# Interface substitutions in a minibinder against a bacterial EVE domain protein

Target, a bacterial EVE domain protein: MKHWLFKTEPDVFSIDDLYKAPSRIAPWEGVRNYQARNFLRDSIQKGDLILFYHSRINPLSIVGIAEVAKPGYPDHFAFDPSHKYFDPKSKPENPTWYMVDIKFKKSFPNLLRRKK

Starting minibinder: DKQFNAYELSPDAPEEDKKEAQKAVIGLIKQYKKLKKEGKIDKNSPILEPLKILQKALKNDPSEAVKLLKKILKQQ

Backbone model:
């Protein structure tokens, strides 16, 4: 079993957004570097634990823990020409980009989040 | 634009991934130290010492660090 650090900006997708998602499960889409794509496609397995990490907060911090709910599958946003994650080289028959689903497990208290 | 990213937490992880994990844990430790200083968590909270051990473990063996963090979360 492996463990992962997943990084995003809170105004893009926060740990609270994950908590509020249906069944507290959400896709981790829009990864566009090959090293991380290879992790999502080839290595990440259901049940792996994820340290959920926010950039663009002060200080940069782990804010919670998630678990992989669905292992790698094609990132369909890459096929949509009107989407910001569109990549014309990614085709449904030979996808370049992949995503996983993650489930909320725990959030850590911080000053910005305690008084929701 | 690199808004979503994923990093490996393993002994064989790239050095960049290990460094990113260190920054993330240091940030968490800073937040808990601030909460303690402000009286918003118990001064005897057992979480700070394991987080410091976690920070050290992430440098040497990131997968062991996550197991330790899992224990910490169960004890809250």
């Amino acid at each position: 079993m492996k463990h992962w650090l997943f990084k995003t900006e809170p105004d893009v997708f926060s740990i609270d957004d994950l908590y509020k998602a249906p069944s507290r499960i959400a896709p981790w889409e829009g990864v566009r570097n090959y090293q991380a794509r290879n992790f999502l496609r080839d290595s990440i397995q259901k049940g792996d634990l994820i340290l959920f990490y926010h950039s663009r907060i002060n200080p940069l911090s782990i804010v919670g823990i998630a678990e992989v709910a669905k292992p790698g599958y094609p990132d369909h946003f890459a096929f949509d020409p009107s989407h910001k994650y569109f990549d014309p080289k990614s085709k449904p028959e030979n996808p370049t980009w992949y995503m996983v689903d993650i489930k909320f497990k725990k959030s850590f208290p911080n000053l910005l989040r305690r008084k929701k | 634009d690199k808004q979503f990213n994923a990093y490996e937490l393993s002994p064989d992880a790239p050095e960049e991934d290990k460094k990113e994990a260190q920054k993330a844990v240091i940030g968490l430790i800073k937040q808990y130290k601030k909460l303690k200083k402000e009286g918003k968590i118990d001064k005897n909270s057992p979480i700070l010492e394991p987080l410091k051990i976690l920070q050290k473990a992430l440098k040497n063996d990131p997968s062991e660090a996550v197991k330790l963090l899992k224990k910490i979360l169960k004890q809250q």

All structures and binding outcomes described here were computational predictions, and none was measured.

## The first helix and the paired strand

The binder mutant E20S/G27Y/Q76F was strongly disfavored relative to its parent, the starting design. Binder E20 had formed a salt bridge with target K7, hydrogen-bonded to Y53 and rested against L5, whereas binder G27 and Q76 had only grazed the surface. The mutant could not be placed reliably. Loss of the glutamate was a plausible cause, although the substitutions were not separated.

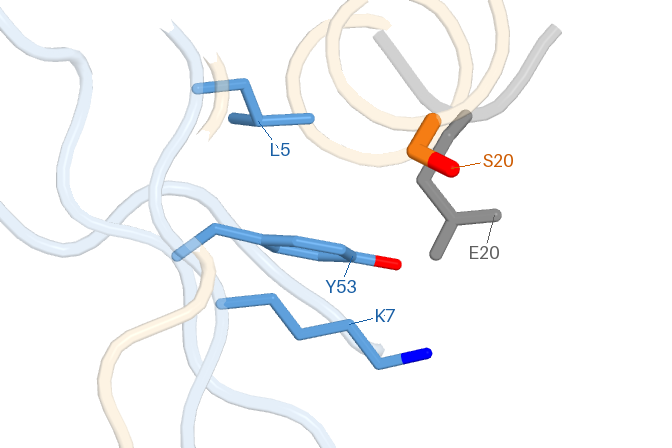
E20S, overlaid on the parent's pose near target L5, K7 and Y53, with the old side chain gray, the new one orange and target residues blue. The close-ups each come from a single predicted structure, whose polar contacts are dashed; some don't hold up in repeat predictions, and the text doesn't count them.

N5D/L9I/G27N reduced predicted binding. Binder D5 kept its hydrogen bonds to target N33 and the K7 backbone, and binder I9 had the same partners as the leucine. Binder N27 settled against target P59, L60 and S61 and hydrogen-bonded to the L60 backbone. Nearby, binder L28 lost its backbone bond to target S61, and binder K30 left target P59.

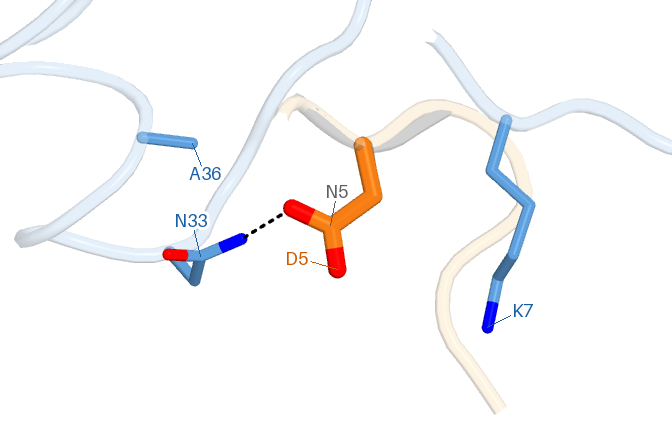
N5D with target K7, N33 and A36.

G27N alone was also inferior by the score. The asparagine made the same new contacts, and binder K30 again parted from target P59, while binder E20 lost contact with target L5. Adding a side chain here may have disturbed the seating of the helix enough to outweigh the new hydrogen bond.

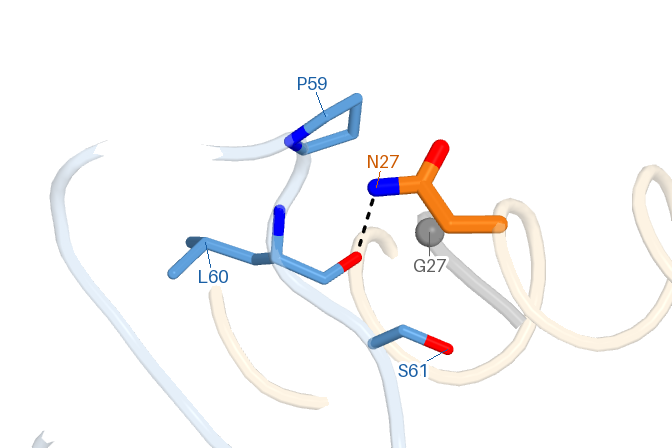
G27N with target P59, L60 and S61.

With E20D, predicted binding was much weaker, and no dependable complex emerged. Aspartate retains the charge but is one methylene shorter, which suggested that the binder needed the reach of glutamate to engage both target K7 and Y53.

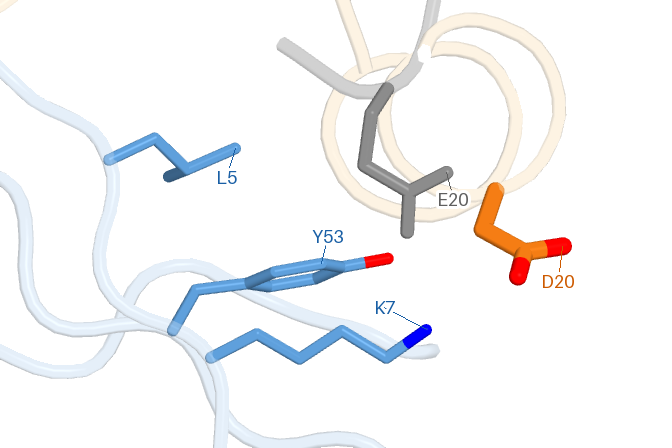
E20D, overlaid on the parent's pose, with target L5, K7 and Y53.

The calculation strongly disfavored A24Y. Binder A24 had nestled against target L5, Y53 and I62, and the mutant had no reliable binding mode. An aromatic ring probably could not fit where a methyl group had allowed the helix to approach closely.

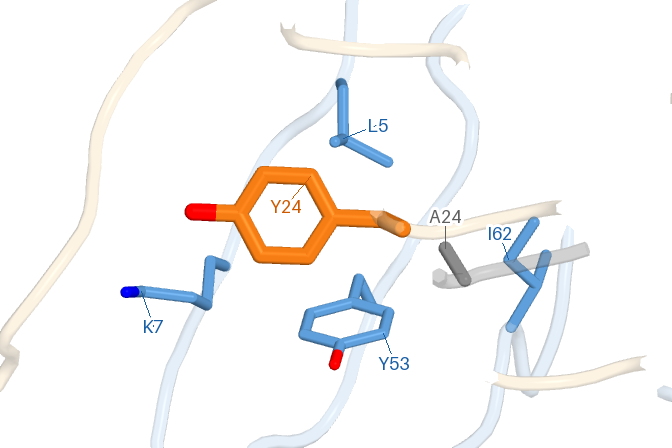
A24Y with target L5, K7, Y53 and I62.

## The end of the first helix and the following loop

V25A/Q31N/K43P greatly improved predicted binding and became the parent. Local changes were small: binder A25 gave up a marginal contact with target I62, binder N31 stayed against target P59, and binder P43 just reached target R114. Elsewhere, binder P14 met target F39 and binder L35 met target L112, and the loop around the proline made hydrogen bonds to the target's C-terminal tail. Proline may have stiffened that loop in a suitable shape, but no single substitution could be credited.

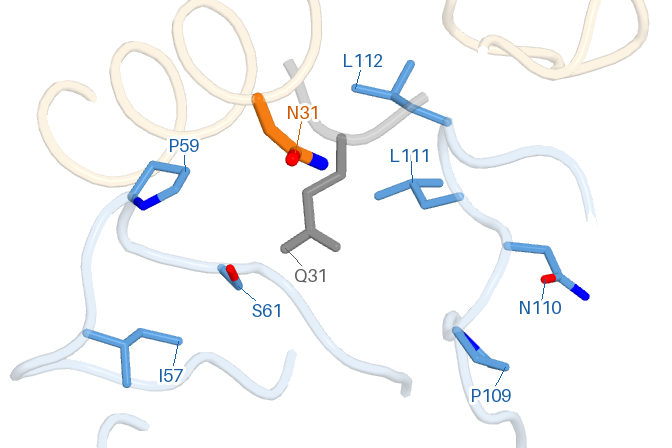
Q31N with target residues including P59, S61 and L112.

L35E left predicted binding essentially unchanged and was not retained. Binder L35 had lain against target L112 and R113, whereas the glutamate formed a salt bridge with R113. The ion pair apparently made up for the lost nonpolar contact.

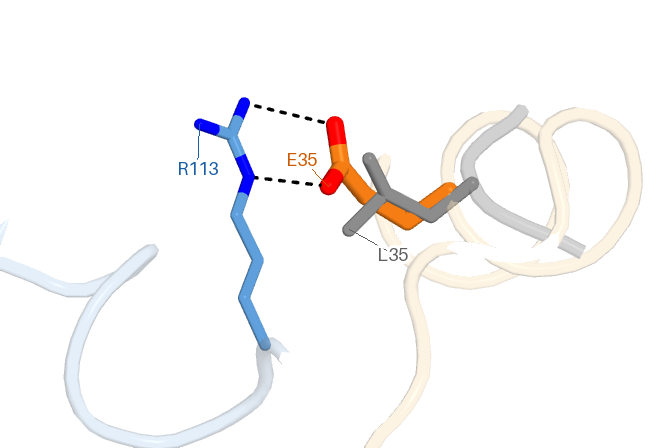
L35E with target R113, the parent overlaid on the mutant's pose.

S45V gave weaker predicted binding. Binder S45 had hydrogen-bonded to the backbone of target L111 and contacted L112. Valine, which has no hydroxyl, only brushed L111, so the loop's hold on the tail probably loosened.

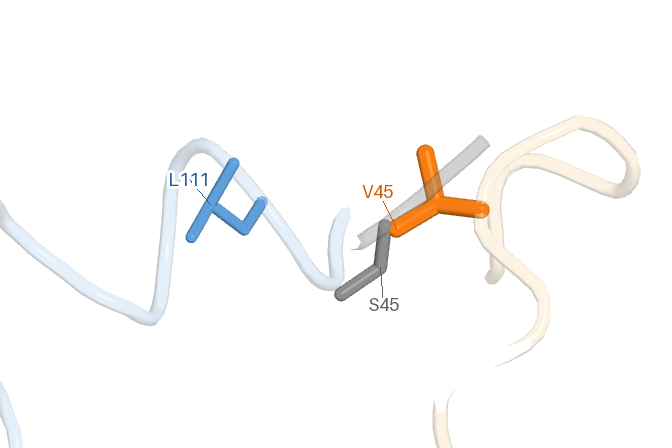
S45V with target L111, the parent overlaid on the mutant's pose.

K40Y/I41Y/D42E was far inferior by the score. In the parent, these loop residues had made backbone hydrogen bonds with target L112 and R114. In the mutant the binder shifted, placing both tyrosines against target F39 and the glutamate near target Q35. The new aromatic contacts seemingly did not replace the pairing with the tail.

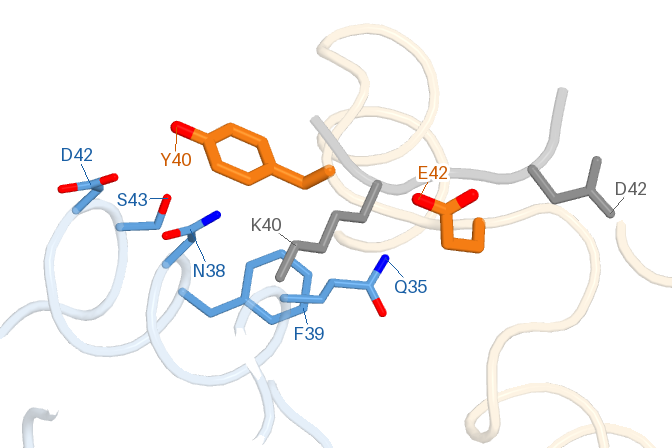
K40Y and D42E near target Q35, N38 and F39, the parent overlaid on the mutant's pose.

## The helices facing the target's sheet

L69H greatly reduced predicted binding. Binder L69, in the third helix, had contacted target L5 and L51. The histidine found no consistent partner and the binder adopted a different pose, suggesting that a polar ring suited this hydrophobic site poorly.

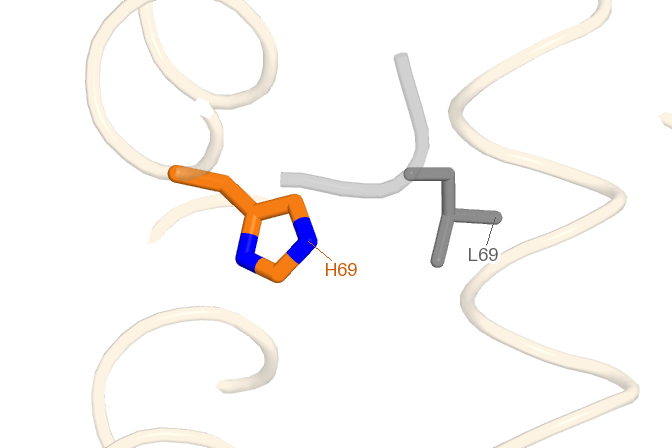
L69H, the parent overlaid on the mutant's pose, with no target residue near enough to draw.

The mutant K2R/I72K/L73S was heavily disfavored and could not be positioned with confidence. Binder K2 had made no lasting contact, but I72 had rested on target F108, and binder L73 on target H3, L51 and I65. Making both hydrophobic residues polar was the likely cost, although neither change was tested alone.

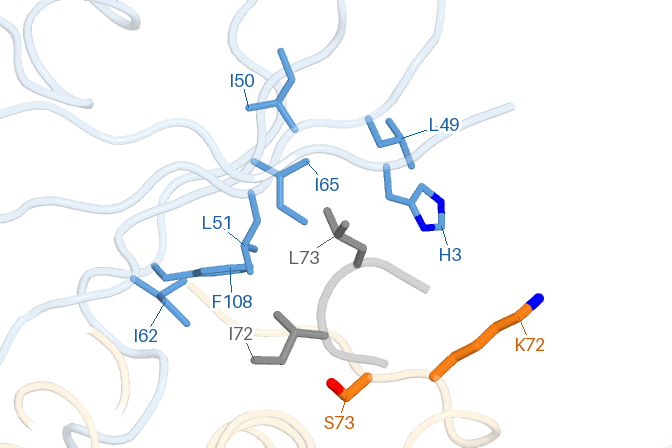
L73S and I72K, overlaid on the parent's pose, near target H3, L51, I65 and F108.

E20Y, in the first helix, weakened predicted binding. The tyrosine still lay against target Y53 but lacked both the hydrogen bond to it and the salt bridge to K7. This residual packing may explain why a defined complex survived here but not in the earlier mutants carrying serine or aspartate at this position.

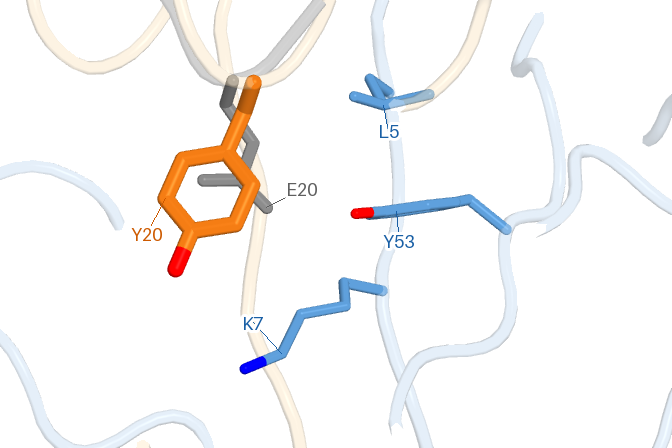
E20Y with target L5, K7 and Y53.

## The tail-binding loop and the middle of the first helix

With I41D, predicted binding was sharply reduced, and no reliable complex was obtained. Binder I41 had engaged target R114 only through a backbone hydrogen bond, so its contacts did not explain an effect of this size.

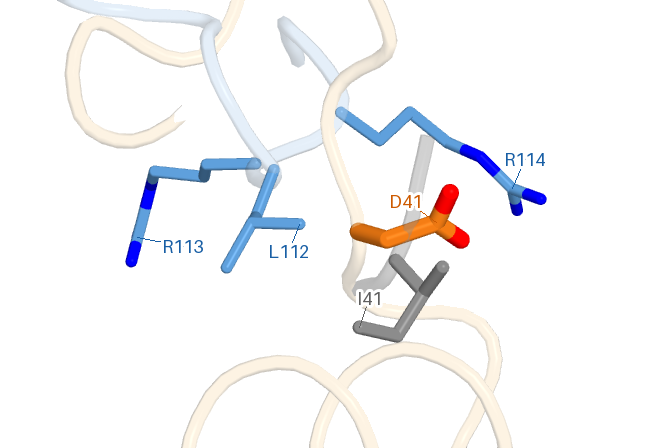
I41D, overlaid on the parent's pose, with target L112, R113 and R114.

By the score, A24S was far inferior to the parent. The alanine had touched target Y53 and I62, whereas the serine kept only Y53 and the binder shifted. Together with A24Y, this suggested that the site tolerated neither bulk nor a polar hydroxyl.

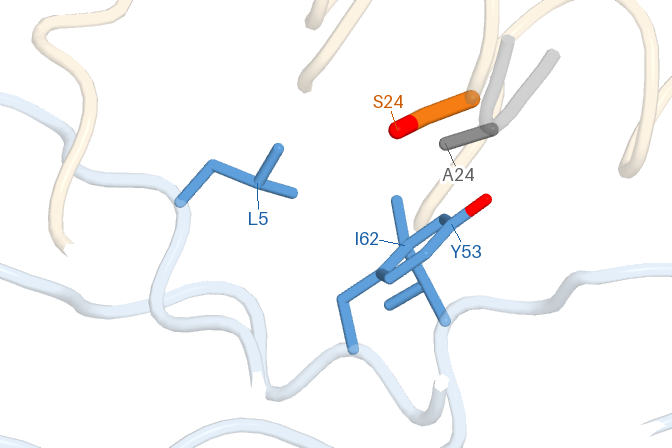
A24S with target L5, Y53 and I62.

## The N-terminal segment and the paired strand

D1R/F4L/I41E made little difference to predicted binding, and the parent was kept. Binder F4 had contacted target T8, V12, F13, W28, E29, V31 and Y85, of which the leucine reached only W28. Binder R1 and E41 had no persistent partners, but binder K2 gained a salt bridge with target E9, which may have offset the losses. Why glutamate was tolerated at binder position 41 here, when aspartate alone was not, remained unclear.

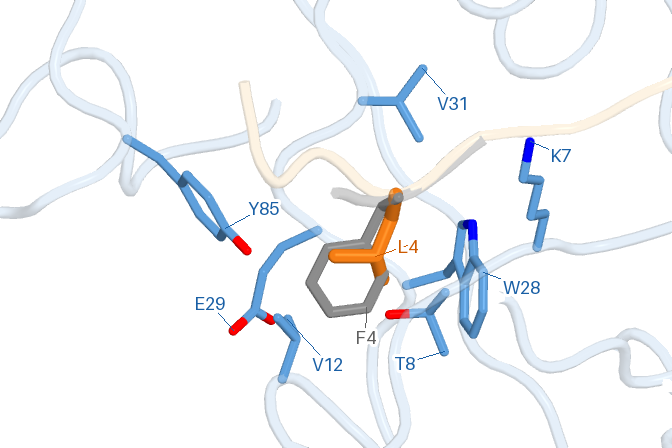
F4L with target residues including V12, W28 and Y85.

A6V improved predicted binding and was carried forward. Binder A6, in the strand paired with the target's sheet, had touched only target F6. Valine also reached target F39 and L40, probably filling hydrophobic space that alanine left open. The pose shifted as well, and binder L9 and A24 regained contact with target L5.

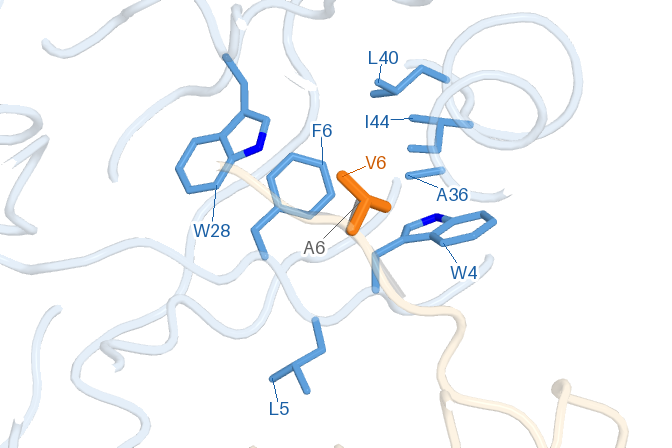
A6V with target residues including F6, A36 and L40.

## The interface as a whole

The best design carried A6V, V25A, Q31N and K43P, and the calculation strongly favored it over the start.

Its sequence: DKQFNVYELSPDAPEEDKKEAQKAAIGLIKNYKKLKKEGKIDPNSPILEPLKILQKALKNDPSEAVKLLKKILKQQ

Its confidently predicted interface retained the strand and the first helix. The target surface around L51, I65 and F108, initially covered by the binder's third helix, was now covered by the second, and the loop's bonds to the target's tail were no longer among the contacts.

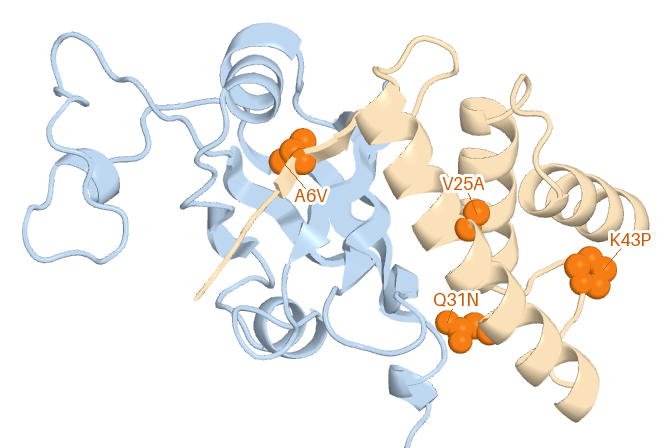
The final complex, with the target pale blue, the binder pale orange and side chains that differ from the start as orange spheres.

The predictions favored a binder whose backbone at positions 5, 7 and 9 paired with target K7, L5 and H3, with valine at binder position 6 reaching target F6, F39 and L40. Binder F4 made broad contacts around target W28, although leucine was tolerated there alongside other substitutions. In the first helix, the preferred residues were glutamate at 20 to engage target K7 and Y53, a small nonpolar alanine at 24, and glycine rather than asparagine at 27. The patch around target L51 and F108 appeared to call for nonpolar cover, supplied in the best design by binder P46, P50, I53 and L54, with binder E49 forming a salt bridge to target K106.

The calculations argued against shortening or neutralizing binder E20 and against adding bulk or polarity at position 24. In the earlier pose, they also disfavored polar replacements on the third helix's hydrophobic face and the loop substitutions S45V, I41D and K40Y/I41Y/D42E.